The starting design is an 83-residue minibinder that lays a helix and a strand against Hcp, the type VI secretion system needle protein from Bacteroidota. All structures and binding outcomes here come from computation, not measurement.

Target sequence: MSFIAKFSIDGVERNVLNCSYRLTQVTDDTGRPTSIPRGGSIVLTLESNGSVDLFDWMISSTQTKNGKITFFRRDSMSKLITLNFTDAHCIDYMEEFNHNSEFPMQITLQLSAKELKLNDSAYKNNWPGEN

Starting binder sequence: SAEAEAAAEARFLAMVKIMQETFDEYIAEAKALSAKTGKKYTVKLPVRKIPVEDDNGPGIGLYMRIIVTDPKGNVTTWEEIAN

Backbone model:
């Protein structure tokens, strides 16, 4: 079984070829979590759509973006998980052409977000009357 | 000053534009060679923010590379720092 992931910023949605993320919580020197909101990192690979918008995000020293990555179950197309990011900087960027790839033009990004929130949308699908 | 900041930004963006255009040229060449020969080529543009130092002290630069790999695995790299 596989799933589909969509990346959304600035009202534009893109298909995700690969995604990994890590949530972090800052702790004090005794190991206890602080009250500071959690941030984290996202590494993702997108099929290039020919736009320079992502490159422009990378070259800006100050630009942040809010957005989300939504994971769907392929067989039902119901939402599985939504990862929301807030105030994210693009801190690493790589664009690649590879003739022997199913998706020959790809962009890989590393995002550093002030806040990452994982929202489980499964409880929304428990409403009476689904299918 | 505002004029000095604008001039520095223009130089930064000009270098970035040169690298983008150069990358597009290598992409076009790789596509043409792949179509002509049936062989596989790879072209990458990794971009990273790095610390740099100039006469005014530390800052942040943009480290850009163009990496071309031919079907035999030979790698050629060009690199620039814009700041």
């Amino acid at each position: 079984m596989s799933f589909i992931a969509k990346f959304s910023i600035d009202g534009v949605e893109r298909n995700v070829l690969n995604c990994s993320y890590r949530l972090t919580q800052v702790t004090d020197d005794t190991g206890r979590p602080t009250s500071i909101p959690r941030g984290g990192s996202i590494v993702l690979t997108l099929e290039s759509n020919g736009s320079v918008d992502l490159f422009d995000w990378m070259i800006s020293s100050t630009q942040t973006k809010n957005g989300k990555i939504t994971f769907f179950r392929r067989d039902s197309m119901s939402k599985l998980i939504t990862l929301n990011f807030t105030d994210a900087h693009c801190i690493d960027y790589m664009e690649e052409f590879n003739h022997n790839s199913e998706f020959p033009m790809q962009i890989t990004l590393q995002l550093s977000a002030k806040e990452l929130k994982l929202n489980d949308s499964a409880y929304k699908n428990n409403w009476p009357g689904e299918n | 000053s505002a004029e000095a900041e604008a001039a520095a930004e223009a130089r930064f963006l000009a270098m970035v534009k040169i690298m983008q255009e150069t990358f597009d040229e290598y992409i076009a060449e790789a596509k043409a060679l792949s179509a002509k020969t049936g062989k596989k080529y790879t072209v990458k543009l990794p971009v990273r923010k790095i610390p740099v130092e100039d006469d005014n002290g530390p800052g942040i630069g943009l480290y850009m590379r163009i990496i071309v790999t031919d079907p035999k695995g030979n790698v050629t790299t060009w690199e620039e720092i814009a700041n």

The binder's first strand pairs edge to edge with a target strand, through backbone hydrogen bonds from V43, L45 and V47 to Hcp's F97, E95 and Y93. Its first helix runs alongside, from V16 on Hcp's F55 and I59 to I27, A30 and K31 around Hcp's F97. Each mutant is built on the best design so far, the incumbent, and compared with it. Swaps are always in the binder.

K49->I ranks far worse than the starting design. The lysine lies against Hcp's M58 and hydrogen bonds to the target backbone at M58, S60 and C90. The mutant cannot be placed reliably on the target, so its contacts are unknown, but a branched hydrocarbon may be a poor neighbor for these polar backbone groups.

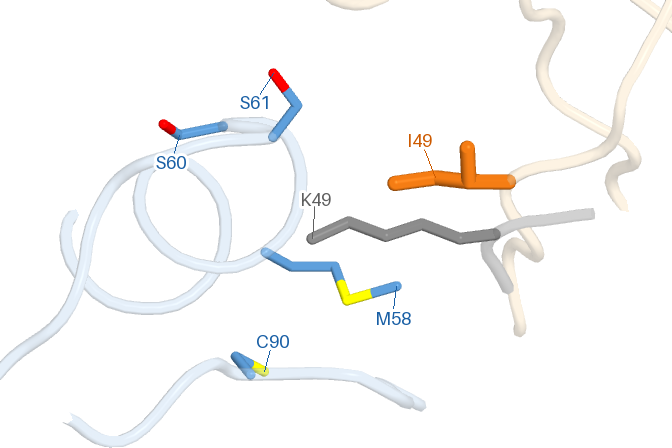
K49->I overlaid on the earlier design's pose, with the old side chain gray, the new one orange and Hcp's M58, S60, S61 and C90 blue. Dashes in these pictures mark polar contacts in a single prediction; the discussion ignores those that don't recur across predictions.

With F23->R, predicted affinity is far lower. The phenylalanine extends from the helix to rest on Hcp's E95. Arginine could in principle pair with that glutamate, yet no trustworthy bound arrangement emerges, which suggests that the position needs nonpolar packing more than a complementary charge.

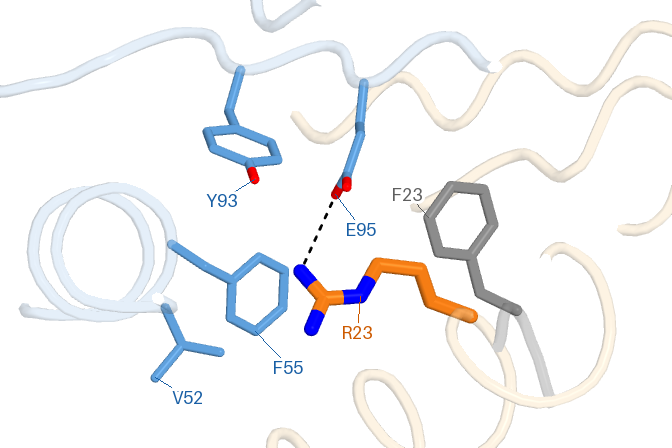
F23->R, shown with Hcp's V52, F55, Y93 and E95.

K40->N ranks better and becomes the incumbent. In the loop before the first strand, the lysine simply leans on Hcp's H99 and N100. Asparagine hydrogen bonds to the backbone of both, and to Hcp's N98 as well, while the binder's T42 shifts from target E96 to N98. The short amide can both donate and accept hydrogen bonds, which probably suits this polar loop.

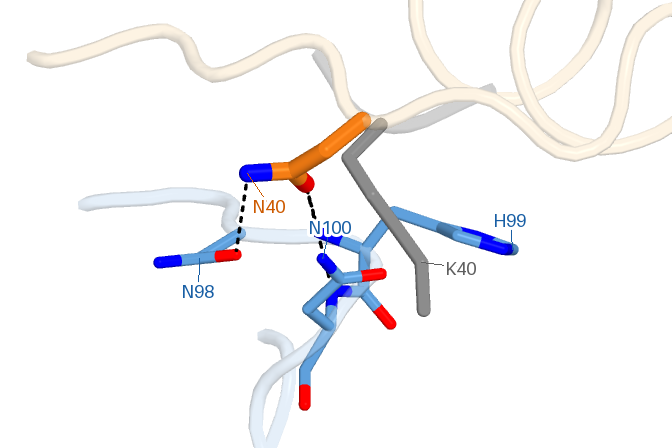
K40->N beside Hcp's N98, H99 and N100.

F23->M leaves computed binding about where it was, so F23 stays. Methionine rests on Hcp's E95 as the ring does. Taken with the arginine result, this implies that a sizable nonpolar side chain is enough here, aromatic or not.

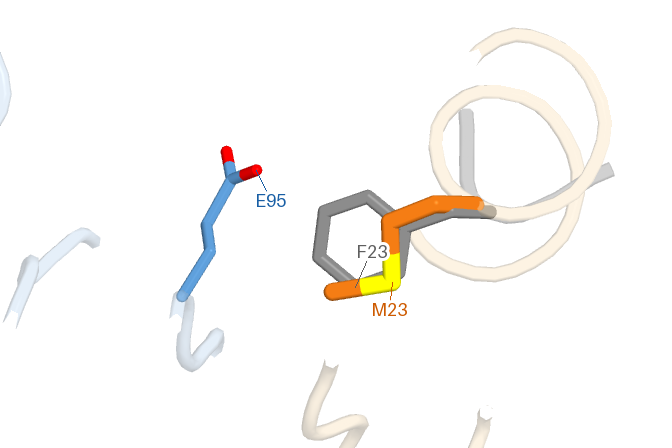
F23->M next to Hcp's E95.

For Q20->R, predicted affinity is higher, and the swap is carried forward along with N40. Both side chains reach from the helix to lie against Hcp's F55, but arginine also forms a salt bridge with Hcp's E95. The likely benefit is a charge pair added without giving up the existing packing.

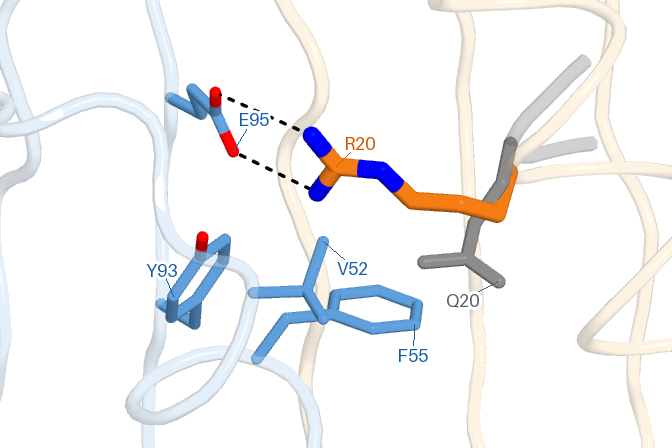
Q20->R with Hcp's V52, F55, Y93 and E95.

R48->E ranks about level with the incumbent and is not kept. Reversing the charge on this strand residue removes its salt bridge with Hcp's D92, and the glutamate only grazes target M58 and D92. The bridge seems to contribute little, as is common when water competes for the charges.

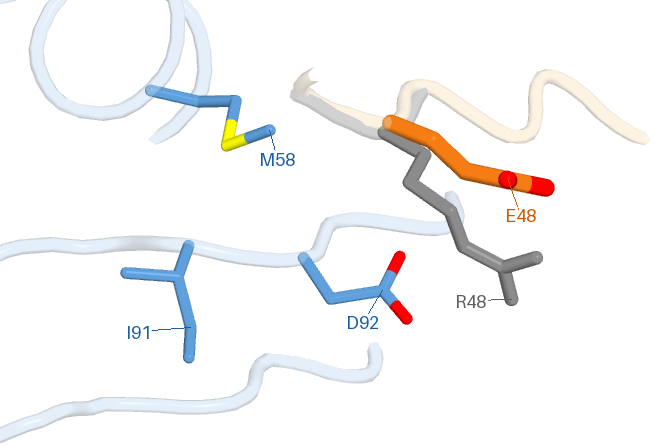
R48->E near Hcp's M58, I91 and D92.

L45->F makes no real difference to predicted affinity, and leucine remains. Either residue touches Hcp's F55 and holds the backbone hydrogen bond to Hcp's E95. The larger ring finds no new partner, which may be why it brings no advantage.

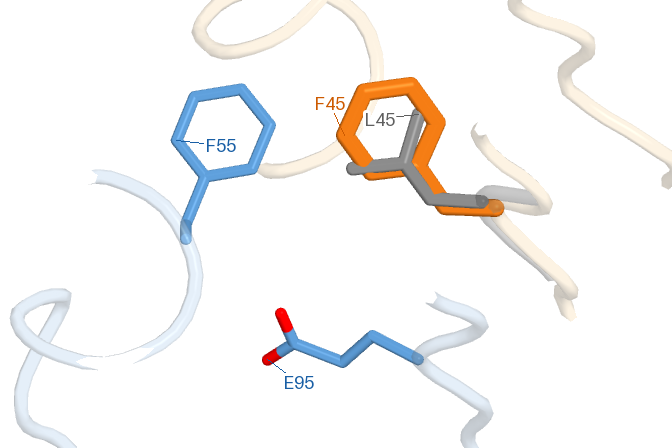
L45->F alongside Hcp's F55 and E95.

Computed binding goes down sharply with V16->R + L45->M + R48->P. R16 keeps Hcp's F55 and gains a salt bridge to its D56, but loses valine's contact with I59. M45 retains the backbone bond to target E95 while leaving F55, which the binder's V47 now touches. P48 gives up the bridge to Hcp's D92 and has no stable contact. Proline may distort the pairing strand, and a charge at position 16 may fit the hydrophobic patch poorly, but this mutant cannot separate the effects.

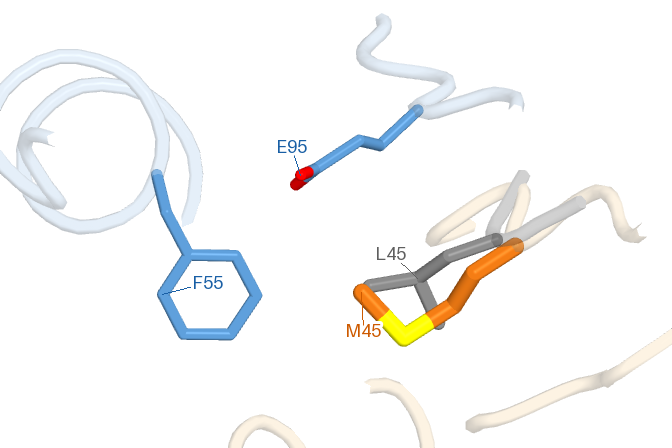
L45->M, one of the combined swaps, with Hcp's F55 and E95.

A30->V + T42->V + V47->E ranks far worse. Although larger than alanine, V30 loses the contact with Hcp's F97, while V42 touches target E96 in addition to N98. E47 preserves the packing and backbone bond with Hcp's Y93 but trades M58 for F55. A carboxylate among these largely nonpolar side chains is a plausible cost, as is a β-branched residue in the helix, though neither is tested alone.

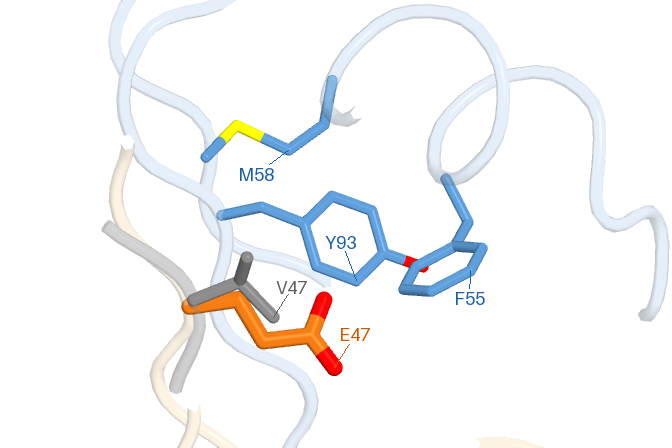
V47->E among Hcp's F55, M58 and Y93.

After L62->I, computed binding is essentially unchanged, and the incumbent stands. Both isomers sit on Hcp's I59 from the binder's second strand. Elsewhere, binder residues F12, R20 and V47 pick up contacts with target I59, V52 and F55, respectively, so additional contacts need not mean a better rank.

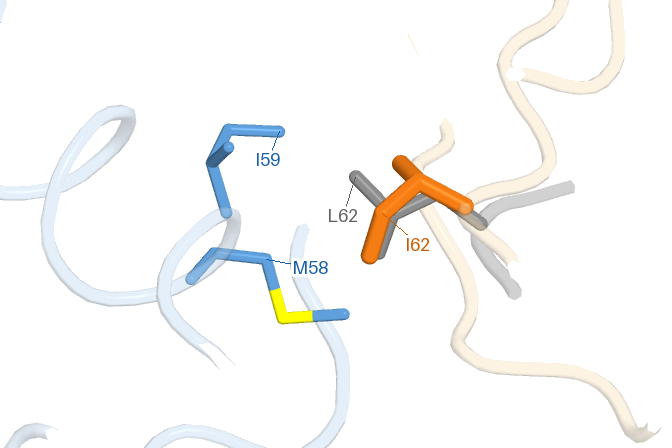
L62->I beside Hcp's M58 and I59.

K49->N ranks about the same, and lysine is retained. Asparagine loses the hydrogen bonds to the target backbone at M58, S60 and C90, and merely brushes Hcp's M58 and I91. Those bonds therefore appear dispensable. The large drop with isoleucine more likely reflects its nonpolar character or branched shape than the absence of lysine.

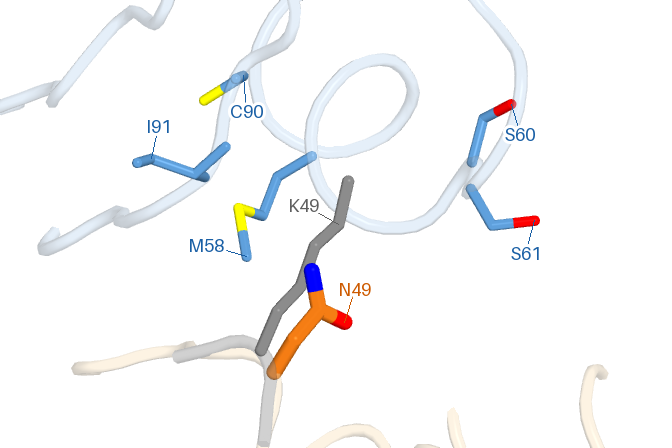
K49->N with Hcp's M58, S60, S61, C90 and I91.

Predicted affinity is lower for K44->T + L45->R + P46->I. T44 keeps Hcp's M94 but loses E96, and I46 only skims Y93 and M94, where proline sat against M94. R45 keeps leucine's contacts and adds a salt bridge to Hcp's E95. Meanwhile the binder's R20 switches from E95 to target D56, and its V16 comes away from F55 and I59, although its V47 and M64 gain contact with F55. The two arginines may compete for one glutamate and unsettle the helix, but the other swaps could share the blame.

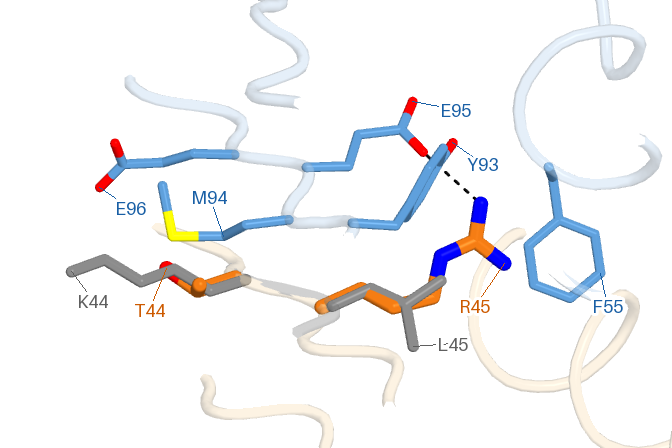
L45->R and K44->T with Hcp's F55, Y93, M94, E95 and E96.

With E25->R + I27->L + D54->L, computed binding goes up, and all three swaps join the incumbent. L27 lies on Hcp's F97 and M105 just as isoleucine does, and the binder's S34 now reaches F97 too. Neither position 25 in the helix nor 54 in a loop has a lasting target contact before or after. Leucine generally suits a helix better than isoleucine, and the other swaps make the binder less negative toward a site bearing several acids. Either could help, but the contacts do not settle the cause.

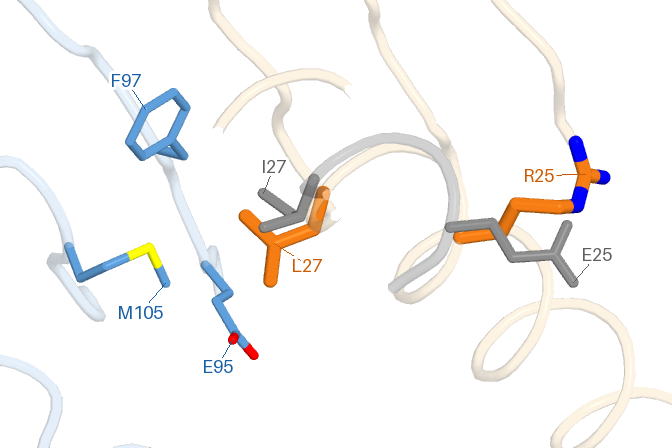
I27->L and E25->R, shown with Hcp's E95, F97 and M105.

S34->A is roughly a tie in rank, so serine stays. Alanine touches the same target residues, F97 and H99, and the binder's Y41 regains a backbone hydrogen bond to H99 seen in the starting design. The serine hydroxyl appears unnecessary.

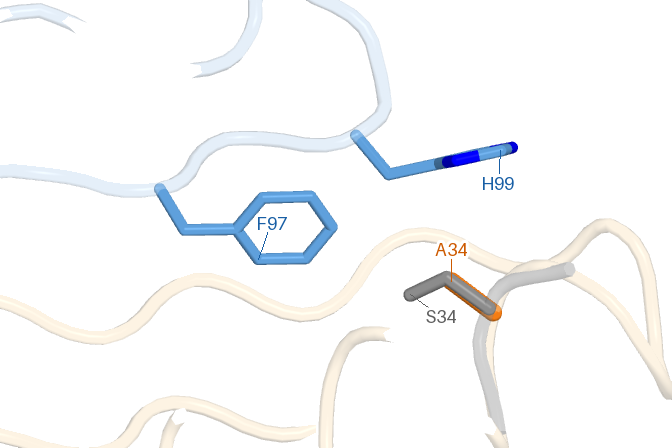
S34->A next to Hcp's F97 and H99.

R48->K yields much the same predicted affinity and is not adopted. Despite keeping the positive charge, lysine forms no salt bridge with Hcp's D92 and makes only glancing contact with it, M58 and I91. This agrees with the glutamate mutant.

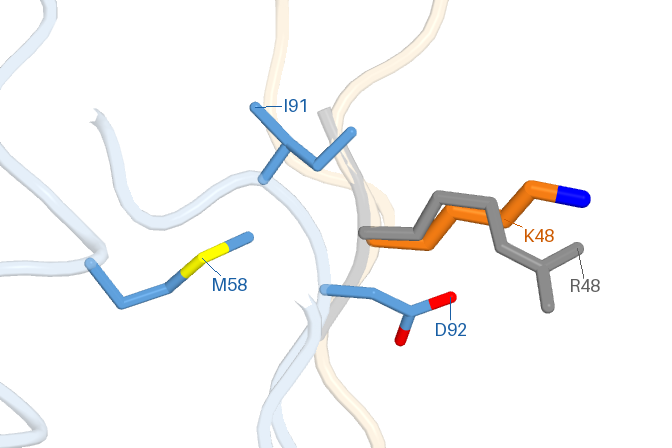
R48->K beside Hcp's M58, I91 and D92.

Computed binding holds steady with R48->G, leaving arginine in place. Glycine has no side chain to form the bridge and scarcely meets Hcp's M58 and D92. If proline contributes to the drop in the earlier combined mutant, its backbone constraints are thus a likelier reason than the lost charge pair.

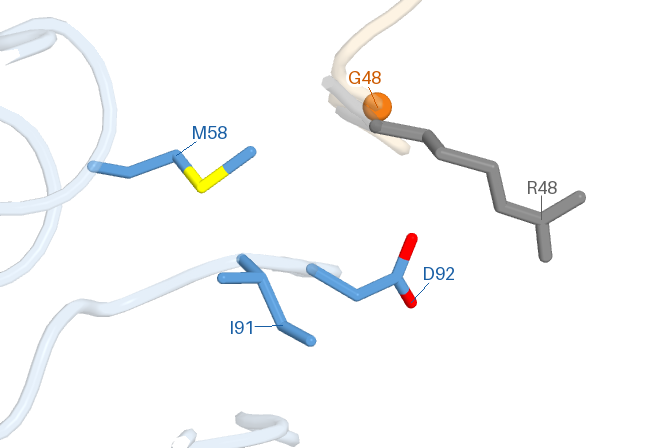
R48->G near Hcp's M58, I91 and D92.

K39->L ranks on a par with the incumbent, which is kept. Lysine and leucine both make only marginal contact with Hcp's H99, so this loop position is probably too peripheral for the difference to matter.

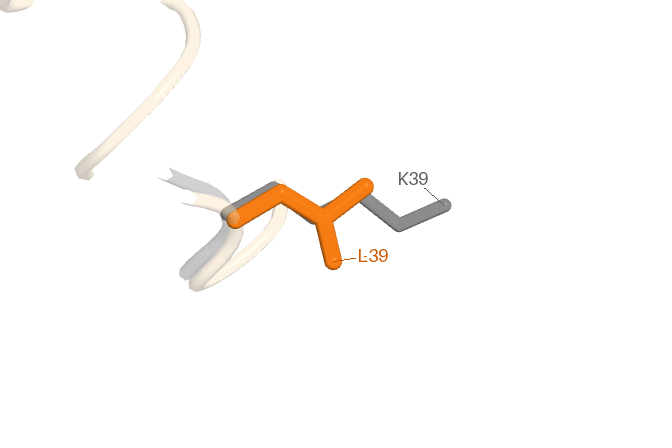
K39->L, with no target residue close enough to be drawn.

The best design overall carries Q20->R + E25->R + I27->L + K40->N + D54->L. It ranks far better than the start, and its interface is predicted with confidence.

Final binder sequence: SAEAEAAAEARFLAMVKIMRETFDRYLAEAKALSAKTGKNYTVKLPVRKIPVELDNGPGIGLYMRIIVTDPKGNVTTWEEIAN

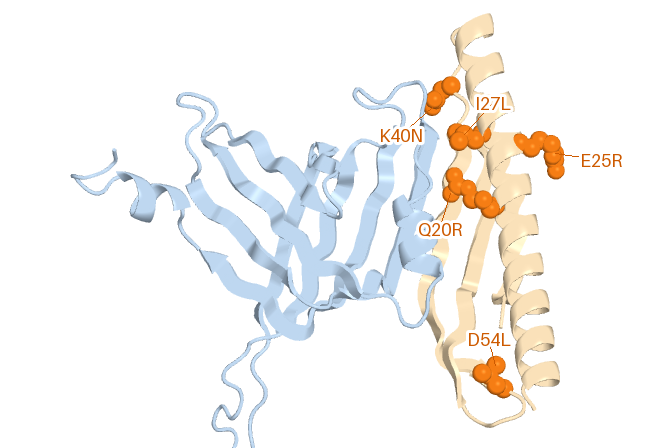
The final complex, with Hcp pale blue, the binder pale orange and the side chains that differ from the start as orange spheres.

Against Hcp, the predictions favor a strand that pairs with target Y93, E95 and F97 through binder positions 47, 45 and 43, backed by nonpolar side chains. The binder's V16, L45, V47 and L62 cover the target's F55, M58 and I59 patch, with phenylalanine acceptable at 45 and isoleucine at 62. Along the helix, position 23 suits phenylalanine or methionine, while L27, A30, K31 and a small residue at 34 surround Hcp's F97.

Two polar choices each raise predicted affinity on their own: arginine at 20, which lies on Hcp's F55 while pairing with E95, and asparagine at 40, which hydrogen bonds to the target backbone at H99 and N100. L27, R25 and L54 are supported only as a set. The salt bridge from position 48 and the hydrogen bonds from 49 appear optional.

The clearest things to avoid are arginine at 23 and isoleucine at 49. With less certainty, because the evidence comes from combined swaps, the predictions also disfavor charges at 16, 45 and 47, valine at 30 and proline at 48.